Interviewer: What surface of the target does this binder cover?

Designer: A largely helical face of a DinB-like domain-containing protein from a Gemmatimonadota bacterium, where acidic side chains surround nonpolar patches. The binder is a 79-residue minibinder. Every structure and binding outcome here is computed, and none is measured.

Interviewer: The target sequence is: MSGSVKTLMGLFGMTDFLMPLVLDDLSDEQARERSRGEVGPSIAWTVGHLLYYRVHVLNLLSEESENPYEASFGNAAATDGSDYPSVAELGEAWLSVGDDFMKVLSSKSEEDLDFVSEGGAHDERSVRDQIVFFAWHEGYHVGAIGTMRKSLGLLGPAEKVMALREADAAK

The starting binder, our first reference, is: SLEELRAIRAELYSPNISPELKAQRIVEYAAQFGLSIEDFIRAMARFYFREQDREAAARGDEDDEKTPSARYRRARRAR

Folding the sequences together gives this model.
């Protein structure tokens, strides 16, 4: 595994690990609650948005295929979430997409990441440069999920991880 | 066994469990099953979400064609 791949695996791996923890104590109603009352993103939208971009990155790393999250979570604005998948469905999707994502990413070489596609005005960047943005982008959205969770009276992801680290150290 | 997993699910996802106790029990179960904490959490989350889906399907609350997992699987098979 190359140094770039190892670093990217570390970054994406953090979100891959955290997402089940931030979903496994939510009702569907909590997940649909919008961040600023009746406007702004919900946790459910944010997870769908991250699913969309994980499939997008998979398409950069491998043969392009249909992105099933595009219509609801790609460029679409957040809604009241009445037609969003349930938390359980989003959680299962995250785990399934994540398994494929980490497997494909771990298989890549520095040469694969150095590839520059022929595209529109914004596609002159390497695969690596595009993926680096999305690794940061997951962190940005996990932070937003943490804030939304605190507004619901729930623990943030950092607090959950700290509890696990403290319990592990005490054993 | 499925019976054992449901008991662990009921314990770990109880609304009354403190974060500290939940973390302690997760660490203990991971060791019991010979798994890393990360692998145990992932396996347990997968079981939890699947049980939630089974309960919803039994009530008729969900359409299989709408599930993100089904949509993702269809897209992957098209490859």

In the binder's third helix, Ala45 rests on target Pro20. Does A45L improve binding?

Designer: No, predicted binding gets worse. Leucine touches target Pro20 and Asp24, but binder Ile41 leaves target Phe17, and binder Arg42 loses its bonds to target Asp16 and the Leu95 backbone. The extra bulk probably disturbs its neighbours, so alanine stays.

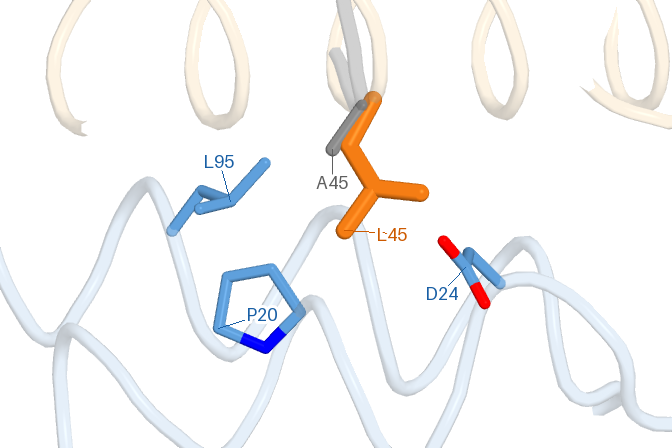
A45L beside target Pro20, Asp24 and Leu95, with the old side chain gray, the new one orange and target residues blue. Here and below, any dashes link polar atoms that lie close in one sampled model; the discussion ignores those that don't recur across predictions.

Interviewer: Binder Pro68, in the fourth helix, touches target Tyr69, Pro85 and Glu89, with a backbone hydrogen bond to Tyr69. With P68I, would the binder hold more firmly?

Designer: No, about as firmly as before in the prediction. Isoleucine lies against target Pro68, Tyr69 and Pro85, and the backbone bond moves to Glu89. That looks like an even trade, and proline stays.

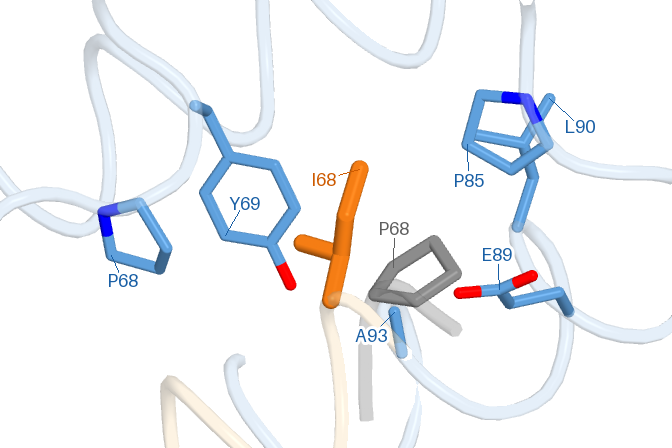
P68I with target Pro68, Tyr69, Pro85 and Glu89.

Interviewer: The binder's terminal Arg79 touches target Glu63 and Ser65 and hydrogen-bonds to the Glu63 backbone. Does the R79K mutant bind more tightly than the reference?

Designer: No, it is predicted to bind about as tightly, so the reference stands. Lysine makes the same contacts, presumably because it is also long and positive.

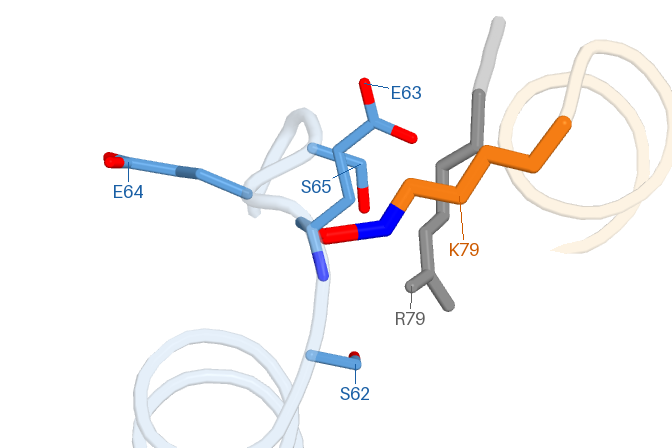
R79K with target Glu63, Glu64 and Ser65.

Interviewer: Binder Arg76, in the fourth helix, only grazes target Leu58 and Asp100. Can I order R76N without worrying about losing binding?

Designer: Yes, binding is expected to hold steady. Asparagine just brushes target Asp100, and binder Arg79 stops packing against target Glu63. There seems little to lose here, and the swap is not kept.

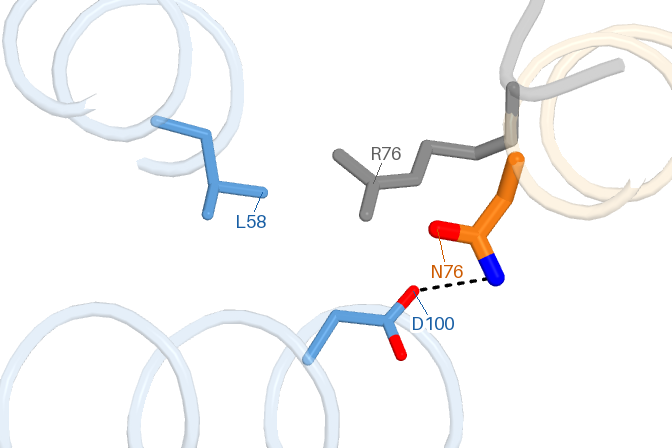
R76N with target Leu58 and Asp100.

Interviewer: Binder Arg42, in the third helix, forms salt bridges with target Asp16 and Asp99, leans on Leu95 and hydrogen-bonds to its backbone. Does the R42Q mutant hold on more tightly?

Designer: Seemingly not; its modelled grip loosens. Glutamine offers only a hydrogen bond to the backbone of target Asp16, while binder Phe49 and Arg50 lose touch with target Asp24 and Glu92, respectively. A shorter, neutral side chain probably cannot bridge the aspartates, so arginine stays.

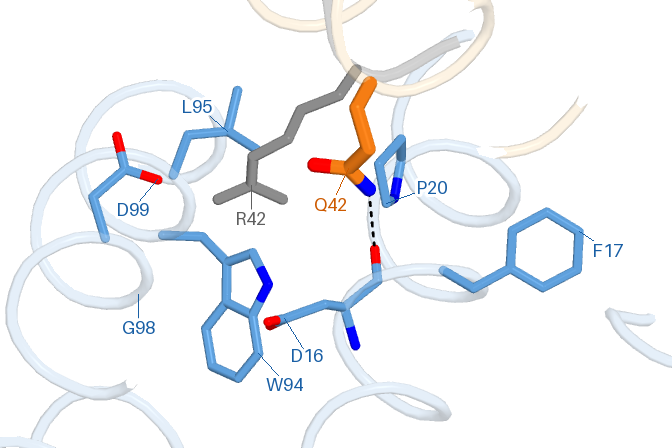
R42Q with target Asp16, Leu95 and Asp99.

Interviewer: Binder Arg73, in the fourth helix, hardly reaches target Ser96. Should I expect R73E to boost binding?

Designer: No, the prediction shows no real change. Glutamate hydrogen-bonds to target Ser96 and binder Arg76 settles against target Asp100, but binder Arg79 loses its bond to target Glu63. These small changes may cancel, and the reference stands.

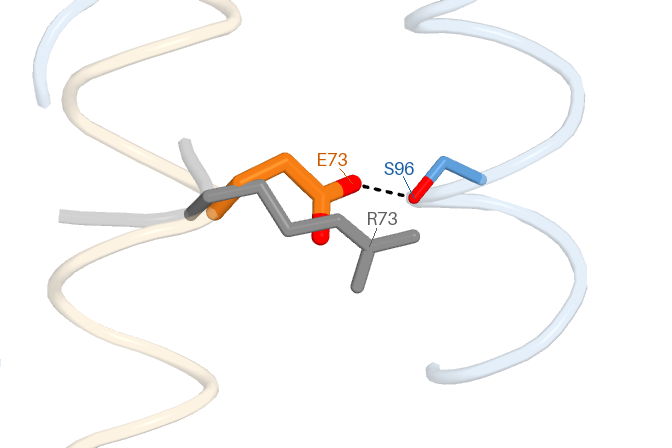
R73E with target Ser96.

Interviewer: Binder Asp53, in the third helix, touches target Ala88 and sits near Glu89 and Glu92. Does D53M improve binding?

Designer: Yes, predicted binding improves, and this mutant becomes the reference. Methionine lies against target Ala88, Glu89 and Glu92. Binder Ser69 gains hydrogen bonds to those glutamates, and binder Phe49 reaches target Pro20. The swap likely removes repulsion between negative charges while adding a flexible, nonpolar surface against the glutamates' carbon chains.

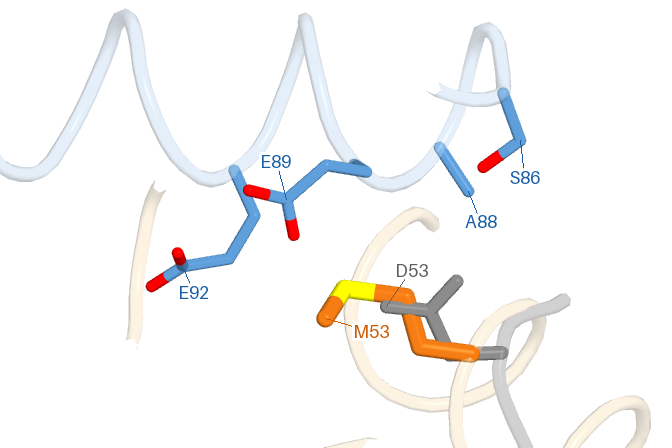
D53M with target Ala88, Glu89 and Glu92.

Interviewer: On the same helix, binder Arg50 now has a salt bridge to target Glu92. With R50E, would the binder hold more firmly?

Designer: No, its computed hold is about the same, and arginine stays. Glutamate puts a like charge near target Glu92, and the salt bridges from binder Lys22 to target Asp24 and binder Arg42 to target Asp16 disappear. However, binder Arg9 and Tyr13 gain hydrogen bonds to target Asp24, which may compensate.

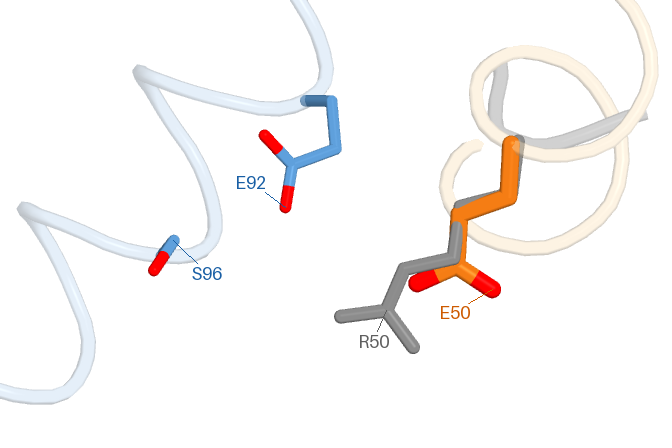
R50E with target Glu92 and Ser96.

Interviewer: Binder Tyr72, in the fourth helix, covers target Val55, Leu58, Val97 and Asp100, hydrogen-bonding to the last. Does the Y72Q mutant bind more tightly than the reference?

Designer: No, about as tightly, by prediction. Glutamine finds no lasting contact and the binder shifts on the target. The contacts don't explain why losing the ring costs so little. The reference keeps tyrosine.

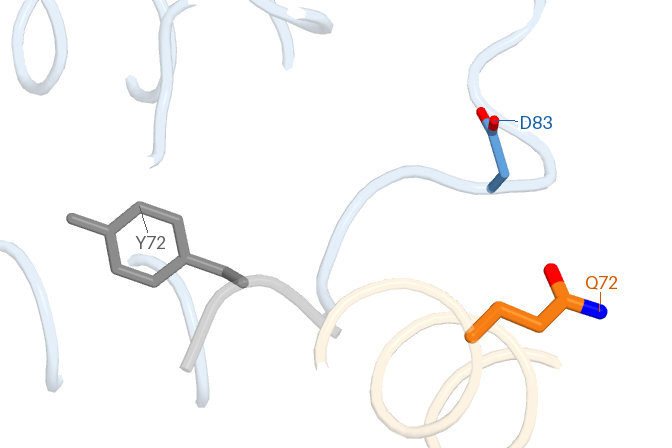
Y72Q with target Asp83, the old binder overlaid on the new pose.

Interviewer: Thr67, in a binder loop, rests against target Glu89. Can I order T67H without risking binding?

Designer: Yes, predicted binding holds steady. Histidine keeps that contact and adds a hydrogen bond to target Glu89, but binder Ser69 loses its bonds to target Glu89 and Glu92. The gain seems offset, and threonine stays.

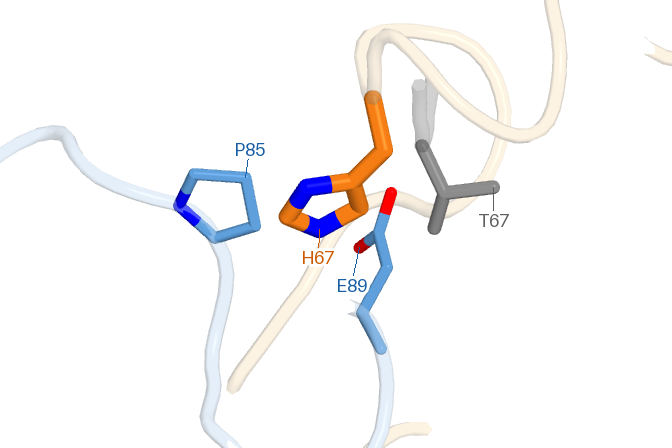
T67H with target Pro85 and Glu89.

Interviewer: Binder Phe49, in the third helix, sits among target Pro20, Leu23, Asp24, Ala88, Gly91, Glu92 and Leu95. Does the F49I mutant hold on more tightly?

Designer: Seemingly not; its predicted grip loosens greatly. Isoleucine reaches only target Gly91 and Glu92. Binder Ile41 also leaves target Leu164, and binder Arg42 loses its bonds to target Asp16 and Leu95. The broad ring probably fills a space between target helices that a shorter, branched side chain cannot span. Phenylalanine stays.

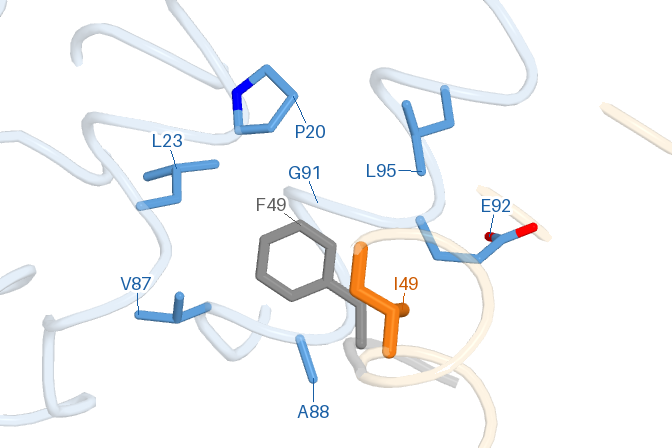
F49I with target Pro20, Leu23, Ala88, Gly91, Glu92 and Leu95.

Interviewer: Binder Arg71, in the fourth helix, forms a salt bridge with target Glu66 and touches target Pro68. Should I expect a boost from R71F?

Designer: No, expect no change in modelled binding. Phenylalanine still touches target Pro68 but gives up the salt bridge. A new one between binder Arg79 and target Glu64 may make up for it. The reference stands.

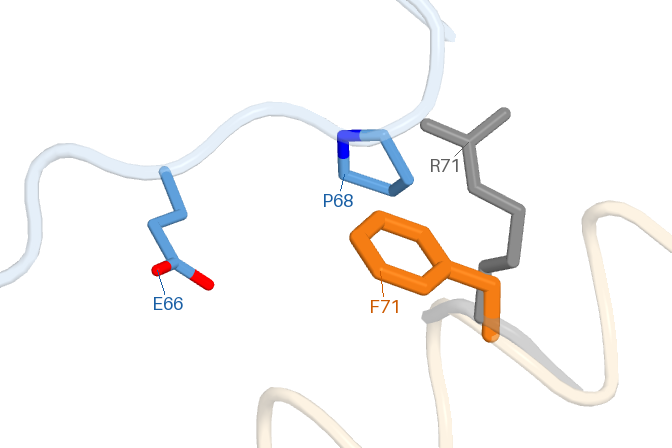
R71F with target Glu66 and Pro68.

Interviewer: In the current reference, binder Pro68 touches target Tyr69, Pro85 and Glu89. Does P68L improve binding?

Designer: Yes, in the prediction, and it joins D53M in the reference. Leucine keeps those contacts, extends to target Leu90 and Ala93, and makes backbone hydrogen bonds to Tyr69 and Glu89. Binder Arg71 trades its salt bridge for a hydrogen bond to target Ser72, and binder Arg76 bonds to target Asn59.

Isoleucine is similarly nonpolar but misses target Leu90 and Ala93, so shape probably matters: leucine branches farther from the backbone. The comparison is imperfect, though, because the isoleucine mutant lacks D53M.

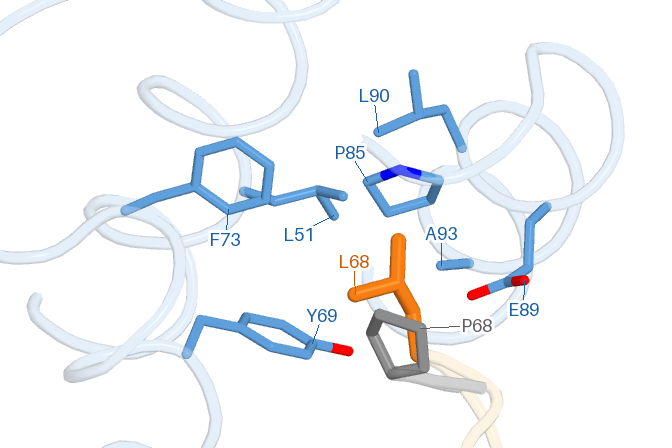
P68L with target Tyr69, Pro85, Glu89, Leu90 and Ala93.

Interviewer: Arg9, in the binder's first helix, has no consistent contact with the target. With R9K, would the hold be firmer?

Designer: No, the computed hold is much as before. Lysine finds no partner either and keeps the charge, so the interface probably notices little. Arginine stays.

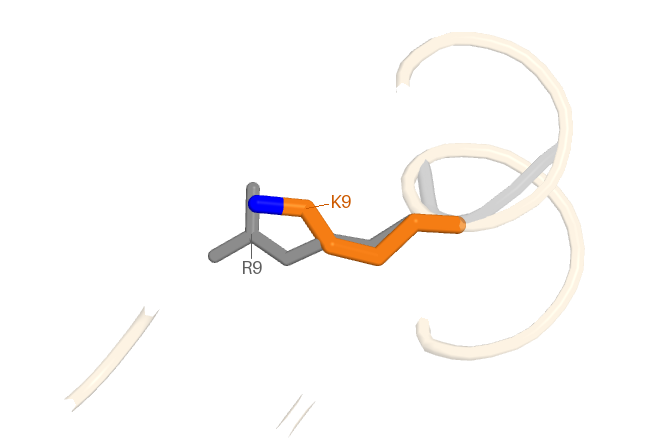
R9K, with no target residue close enough to draw.

Interviewer: Asp61, in a binder loop, also lacks a stable target contact. Does the D61E mutant bind more tightly than the reference?

Designer: No, predicted binding is similar, and aspartate stays. Glutamate's extra carbon apparently brings nothing within lasting reach.

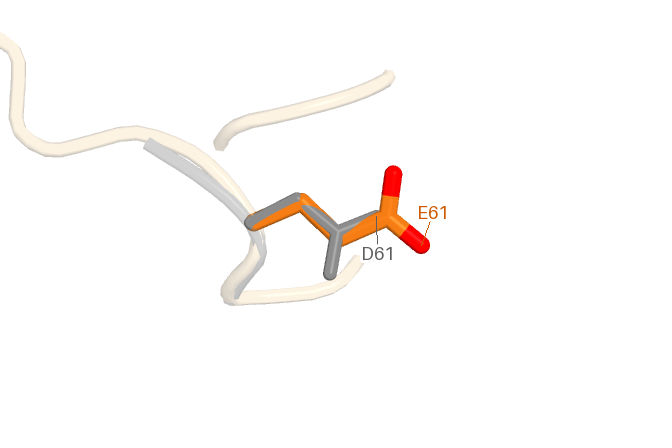
D61E, with no target residue near enough to show.

Interviewer: Binder Arg79 now only skims target Glu64, Ser65 and Glu66. Can I order R79A without losing binding?

Designer: Yes, binding is expected to stay level. Alanine rests against target Glu64. With lysine also neutral in effect, this terminal side chain probably contributes little. The swap is not kept.

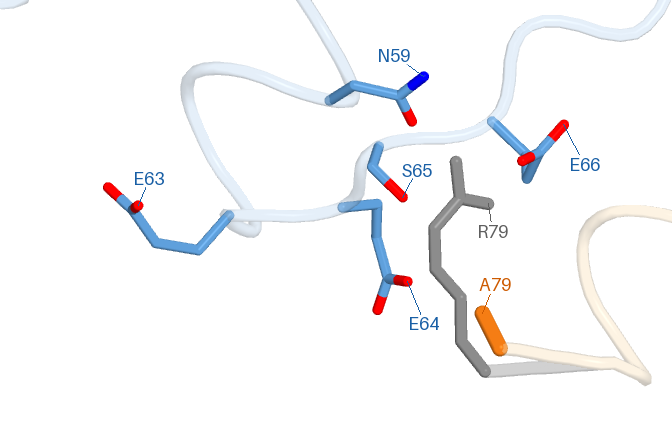
R79A with target Glu64, Ser65 and Glu66.

Interviewer: Which design comes out best overall?

Designer: The one carrying D53M and P68L, which is predicted to bind better than the start and has a confidently modelled interface. Its sequence is: SLEELRAIRAELYSPNISPELKAQRIVEYAAQFGLSIEDFIRAMARFYFREQMREAAARGDEDDEKTLSARYRRARRAR

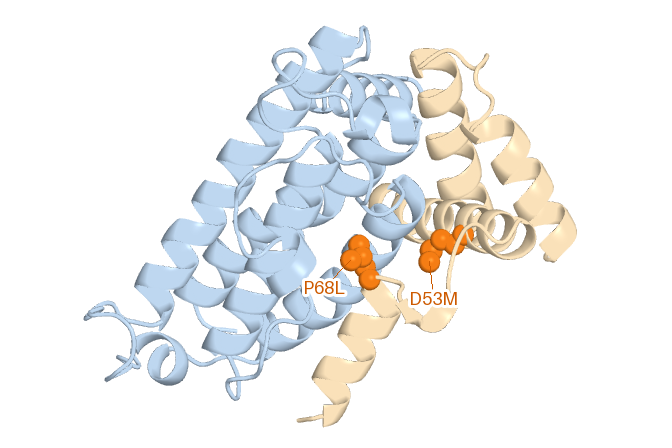
The final complex, with the target pale blue, the binder pale orange, and the D53M and P68L side chains as orange spheres.

Interviewer: So what does this target want from a binder?

Designer: The predictions favor an interface carried by the binder's third helix: a broad aromatic ring at 49, a long, positive arginine at 42 between target Asp16 and Asp99, and a small side chain at 45. At binder position 53 they favor uncharged methionine over an acid facing target Glu89 and Glu92. In the fourth helix, they favor leucine at 68, reaching target Leu90 and Ala93.

They argue against replacing the ring at 49 with a short branched side chain, shortening and neutralizing 42, or crowding 45. The swaps at binder positions 9, 50, 61, 67, 71, 72, 73, 76 and 79 leave predicted binding about level, so an added hydrogen bond alone is a poor reason to expect a gain.